User: What is the target, and where on it is the site?

Reply: It is Protein LURP-one-related 7 from Arabidopsis thaliana, possibly a single domain of it. The modelled site spans strands, loops and part of a helix, and mixes hydrophobic side chains with many lysines and arginines.

User: Here is the target sequence: MADSETPYHPDPEDLRRIPVDLFASKKLPGLSSGDLGFADSSEHLVFILRKSSSSLKSLLDSSGVPLFSISRLHNGVWELHKGDVEKRKDLVLTVKRTSKRFSKTESEVSFAGESSENLVIKGVPFQKSCTIYSQDSIVAQTSLMYKLRQIYVGRSKFRLTIFPGSIDHSLVVAMVAIFLQG

The starting binder is this nanobody: ELQLVESGGGLVQAGGSLTVSCAASGRTFDDYAIAWSRQAPGKERELVAGITEGGTSRYADTVKGRFTISRDNAKNTLYLQMNSLKPEDTAMYYCAADQWFNSYGLQYFDYWGQGTQVTVSG

A model of the two together, with the target as the first chain:
Amino acid sequence: MADSETPYHPDPEDLRRIPVDLFASKKLPGLSSGDLGFADSSEHLVFILRKSSSSLKSLLDSSGVPLFSISRLHNGVWELHKGDVEKRKDLVLTVKRTSKRFSKTESEVSFAGESSENLVIKGVPFQKSCTIYSQDSIVAQTSLMYKLRQIYVGRSKFRLTIFPGSIDHSLVVAMVAIFLQG
Amino acid sequence: ELQLVESGGGLVQAGGSLTVSCAASGRTFDDYAIAWSRQAPGKERELVAGITEGGTSRYADTVKGRFTISRDNAKNTLYLQMNSLKPEDTAMYYCAADQWFNSYGLQYFDYWGQGTQVTVSG
């Protein structure tokens, strides 16, 4: 059942067929000091990650409107809620580390509410390495730009590629942010 | 603005122990992923140990089992306890902080100290 239109895309089905790259950077036009920006390939800001404390962050849209709050519980489980850190609303998902061997880490994403299948995140947070799986399919994957001395040196800490699928890009960014913080 | 100052370096005999410290000022450590790196003469700087914002520790293979990283957020201080020291541990030891994500890629750390010298003889 194909029914996915987004108001910000020229053709939702075309955008669903093409991977999307977002570039994490500390310096971008419109980005406040201390924030981490996720920009498109034209350096237009798409998402902003803002830190309130080591255990509490906000994911914002390009206009600074809060989308989600990210909180870490004392048991090491991360929660994602709709809305601002000060007025958190519905729980959207949790992320829990399920395995840690050598430098590799695995985490499980559980969506709140009905019977959505869990996602698995695998990677090496210290290397900014993160791959999100839905069963056997890759949802998103990071790559480390700085070590390769590419044109992004000094502007991005990593690239996030989001593959075509049904998962909202803001949720993918939130999951990556959680996993890489450890 | 976060400032980092290392201390506690010195001369120690092989097999000995030493603790180096990194004092933070201007801002608190608890909002940062922090690390110790080192640079021996003629070698590239390398990550020695890191501790994430969430408190998870990581160690280079060459120091695993001998070194312990810890943080005291109340004192805004990072420590590196070094045991069973070897001559190849001789290096300038640097404290570093990353506002967002800890990394083995040292070029990504935002704040650096000036270093403290550790020399292991014998």

How should I read the comparisons?

Reply: All structures and binding outcomes here come from computation, and none is measured. Each candidate is built on the best design so far, called the reference, and compared with it. The first reference is the starting nanobody, which has no reliably predicted position on the target. Numbering runs sequentially along each chain, without an antibody scheme.

User: True or false: S57N with Q107D makes the nanobody a weaker binder.

Reply: False; its predicted binding barely shifts. Binder position 57 in CDR2 gets a larger polar group, and position 107 in CDR3 gains a negative charge. The nanobody's placement is uncertain before and after, so contacts cannot explain the result. Neither change is kept.

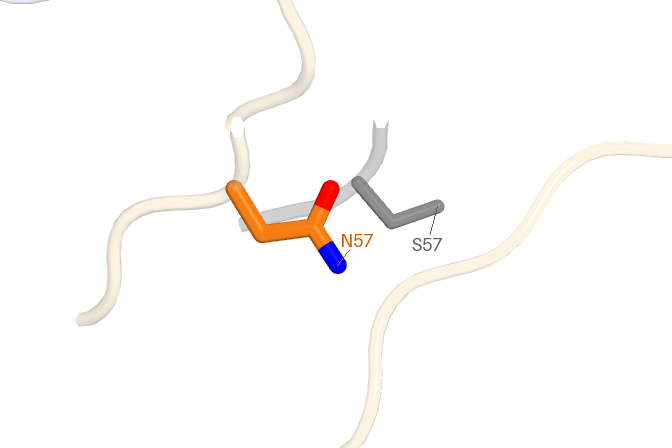
The binder's S57N change has no target residue near enough to draw; close-ups show old side chains in gray, new ones in orange and target residues in blue. These views use one predicted model apiece and draw its polar contacts as dashes; only those that persist from model to model count as bonds in the text.

User: Might the variant with G54E and S103Y be expected to bind more poorly?

Reply: Yes, poorer binding is expected. A flexible CDR2 glycine becomes a charged glutamate, and a small CDR3 serine becomes a bulky tyrosine. With no dependable pose and two simultaneous changes, the loss cannot be assigned to either. The reference stays.

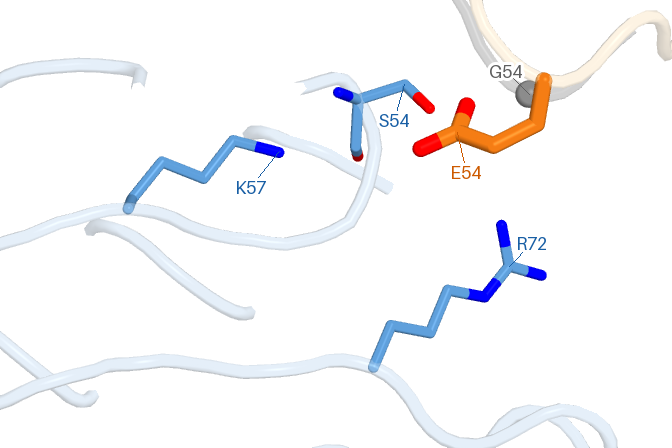
The binder's G54E change, with the old binder laid onto the new pose, near target S54, K57 and R72.

User: If G50L were made, would binding suffer?

Reply: Yes, predicted binding would suffer. Leucine adds bulk and restricts the backbone at this CDR2 position. The spot may have little room, but neither version docks clearly enough to confirm that. Glycine stays.

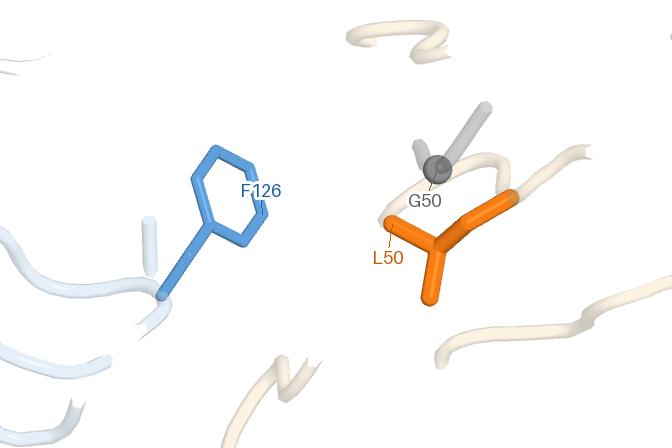
The binder's G50L change beside target F126.

User: True or false: S57T with L106W weakens binding.

Reply: False, the nanobody is predicted to become a stronger binder, and it now takes a definite pose. Its T57 in CDR2 makes no consistent contact, while W106 in CDR3 only grazes target F126. So little contact hardly explains the gain. An effect on loop shape is possible, but neither change can be credited alone. Both enter the reference.

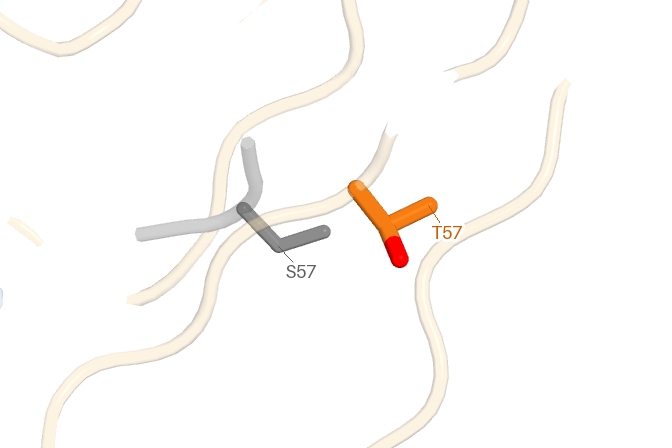
The binder's S57T change, with no target residue near enough to draw.

User: Might the T56A variant be expected to bind more poorly?

Reply: No; predicted binding is similar. The binder's T56 in CDR2 has no lasting contact, whereas alanine rests against target P125. The pose shifts, bringing binder L47, T52 and E53 against target F126, P125 and Q181, respectively. These added contacts bring no clear benefit, and the reference is unchanged.

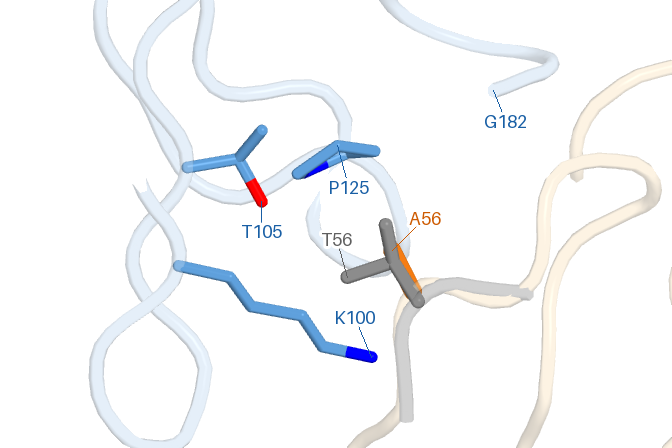
The binder's T56A change, with the old binder laid onto the new pose, near target K100, T105, P125 and G182.

User: If T56K were made, would binding suffer?

Reply: Yes, modelled binding would suffer badly. Although the threonine has no steady partner, replacing it with lysine leaves the nanobody without a clear placement. A long, positive side chain plausibly fits poorly in a region holding target R97 and K100. The change is dropped.

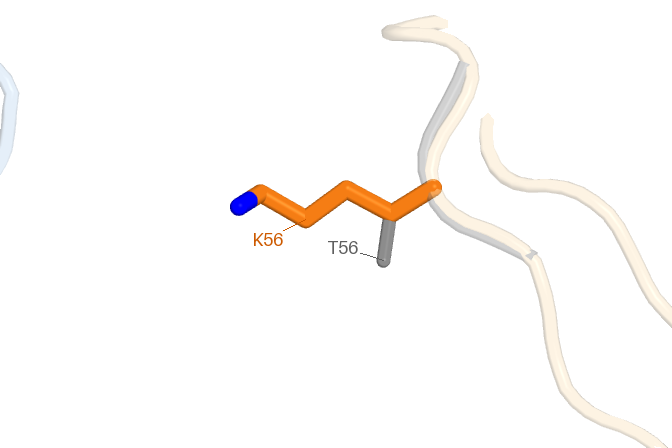
The binder's T56K change, with the old binder laid onto the new pose and no target residue within drawing range.

User: True or false: D31R makes the nanobody a weaker binder.

Reply: True, it is predicted to become far weaker. In the reference, binder D31 in CDR1 lightly brushes target K51; with arginine, no reliable pose emerges. Reversing the charge next to a lysine probably turns attraction into repulsion. Aspartate stays.

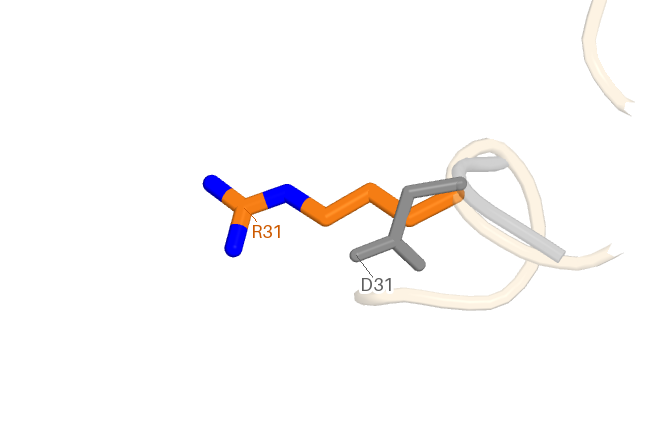
The binder's D31R change, with the old binder laid onto the new pose and no target residue close enough to show.

User: Might the T56S variant be expected to bind more poorly?

Reply: No; it is expected to bind far better. Where threonine has no stable contact, serine lies against target P125 and hydrogen bonds to target R97 and the backbone of G182. The pose shifts, and binder L47, T52 and R58 gain contacts with target F126, P125 and Q127, respectively.

Alanine also reaches P125 but lacks a hydroxyl, while threonine has the hydroxyl plus a methyl branch. The likely lesson is that this position needs both small size and hydrogen bonding. T56S joins the reference.

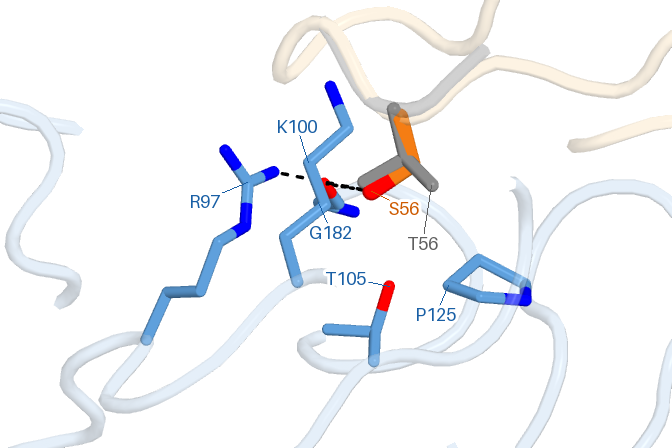
The binder's T56S change, with the old binder laid onto the new pose, near target R97, K100, T105, P125 and G182.

User: If F101M were made, would binding suffer?

Reply: Yes, predicted binding would fall sharply. The binder's F101 in CDR3 nestles against target L36, L180 and Q181, but methionine meets target S156 and F158 instead. The pose moves, and binder D30 and D31 lose their hydrogen bonds to target S54 and K51. Some new contacts form, but binder R27 also approaches the like charge of target K51. A flexible chain seems a poor substitute for the flat ring, and phenylalanine stays.

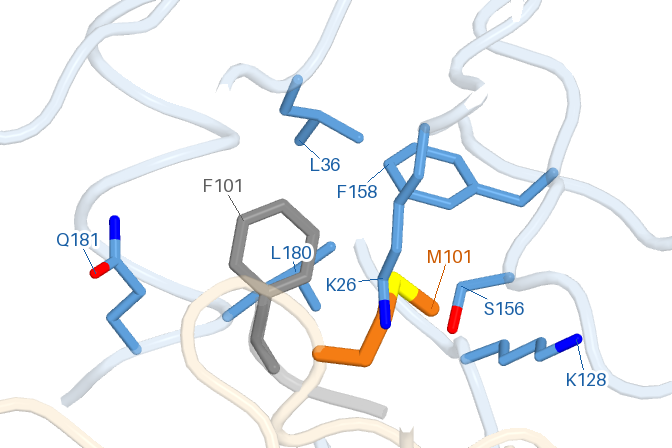
The binder's F101M change among target residues including L36, S156, F158, L180 and Q181.

User: True or false: W100L weakens binding.

Reply: True, predicted binding becomes much weaker. The binder's W100 in CDR3 sits among target K26, D35, L36, L49, R50, K51 and K57, and hydrogen bonds to the backbone of G34. Leucine offers less surface and no side-chain hydrogen bond donor, which probably explains why this candidate has no settled pose. Tryptophan is retained.

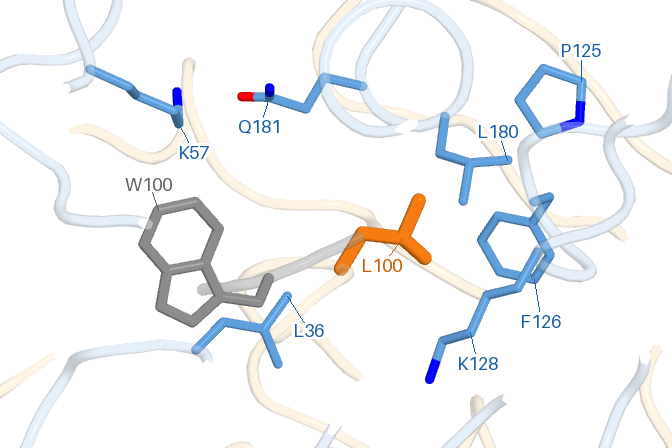
The binder's W100L change with target residues including L36, K57, F126 and L180.

User: Might the D98K variant be expected to bind more poorly?

Reply: Yes, far poorer binding is expected. The binder's D98 in CDR3 forms a salt bridge with target K26. Lysine cannot make that pairing and would likely repel K26, and the nanobody's placement becomes uncertain. The reference keeps D98.

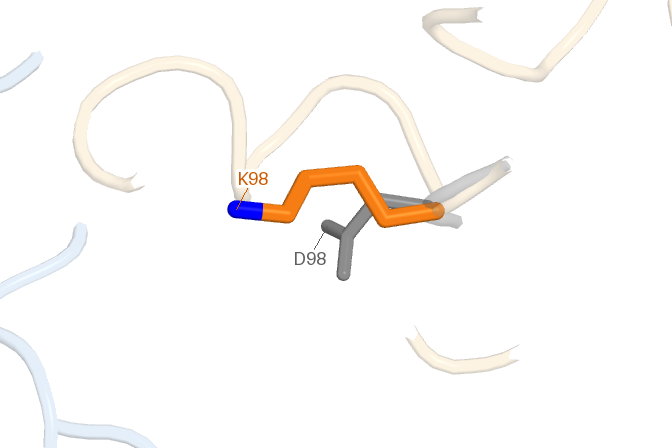
The binder's D98K change, with the old binder laid onto the new pose and no target residue near enough to draw.

User: If R58Y were made, would binding suffer?

Reply: No, predicted binding would actually improve. The binder's R58 in CDR2 lies against target F126 and Q127; tyrosine keeps both and reaches target S103 too. Binder A35 also meets F126, and binder T52 gains a hydrogen bond to the backbone of target Q181. A neutral aromatic ring may suit the neighbouring phenylalanine while removing positive charge near a basic surface. R58Y is carried forward.

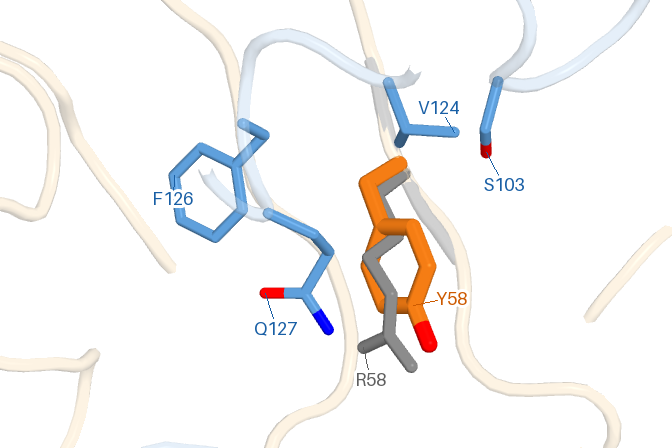
The binder's R58Y change beside target S103, V124, F126 and Q127.

User: True or false: F101I makes the nanobody a weaker binder.

Reply: True, it is modelled as far weaker. In this reference, binder F101 contacts target L36, L49, F158, L180 and Q181. Isoleucine retains only L180 of these, turning to target P125 and F126 while its backbone hydrogen bonds to K128. Binder E53 gains a salt bridge with target K51, but binder D31 loses its own. The shorter, branched side chain apparently cannot fill the ring's space, so the change is rejected.

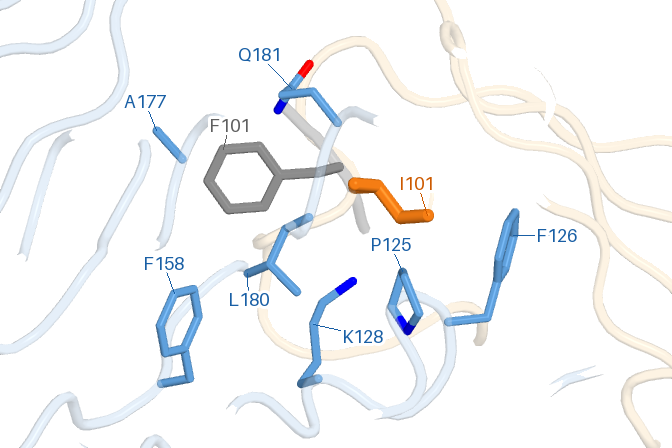
The binder's F101I change among target residues including P125, F126, K128, F158 and L180.

User: Might the variant with F101W and Q107N be expected to bind more poorly?

Reply: Yes, poorer binding is expected. Tryptophan keeps most of the phenylalanine's partners but trades target F158 for A177. Binder Q107 only skims target G154 and R155, whereas asparagine rests on target Y152. New hydrogen bonds appear elsewhere, but those from binder T52, S56 and N102 to target G182, R97 and K128, respectively, disappear. The larger ring may disturb the fit, though its effect cannot be separated from that of Q107N. Neither is kept.

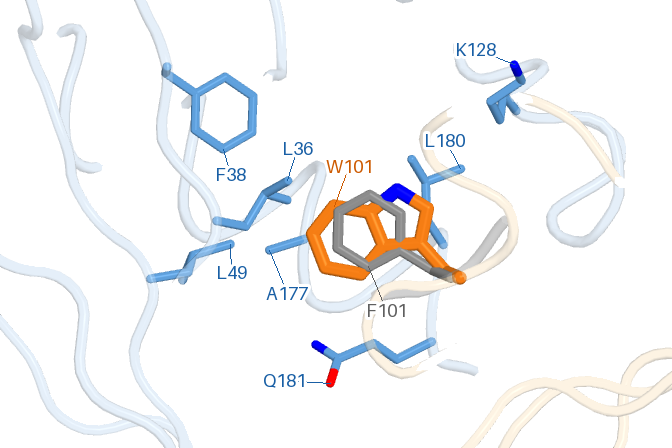
The binder's F101W change among target residues including L36, L49, A177, L180 and Q181.

User: Which design comes out best overall?

Reply: The one carrying T56S, S57T, R58Y and L106W. It is predicted to bind far better than the start, with a confidently modelled interface. Its sequence is: ELQLVESGGGLVQAGGSLTVSCAASGRTFDDYAIAWSRQAPGKERELVAGITEGGSTYYADTVKGRFTISRDNAKNTLYLQMNSLKPEDTAMYYCAADQWFNSYGWQYFDYWGQGTQVTVSG

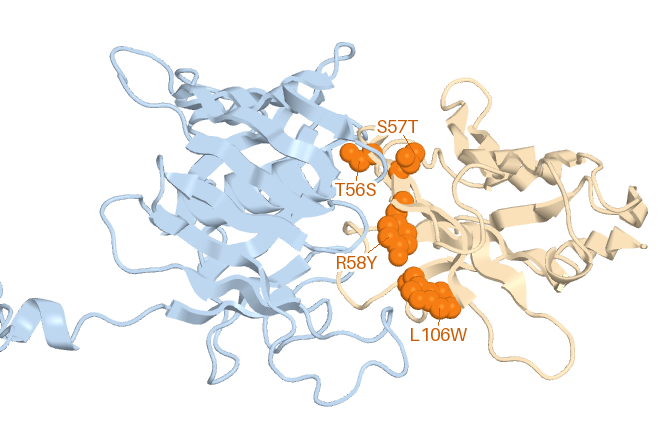
The whole final complex, with the target pale blue, the binder pale orange and side chains that differ from the start as orange spheres.

User: What does this target want from a binder?

Reply: The predictions favor an aromatic core in CDR3, with tryptophan at 100 and phenylalanine at 101 against target L36 and L49. Around it they favor acidic side chains facing basic ones: binder D31 with target K51, and binder D98 with target K26. Binder E53 and D110 also form modelled salt bridges, though no candidate tests them.

In CDR2 they favor a small hydroxyl side chain at 56, near target R97 and P125, and tyrosine at 58 against target F126, around which several binder residues gather. Binder T57 and W106 are supported only as a pair.

The predictions argue against positive charges at binder positions 31, 56 and 98, leucine in place of G50, and aliphatic replacements for the rings at 100 and 101.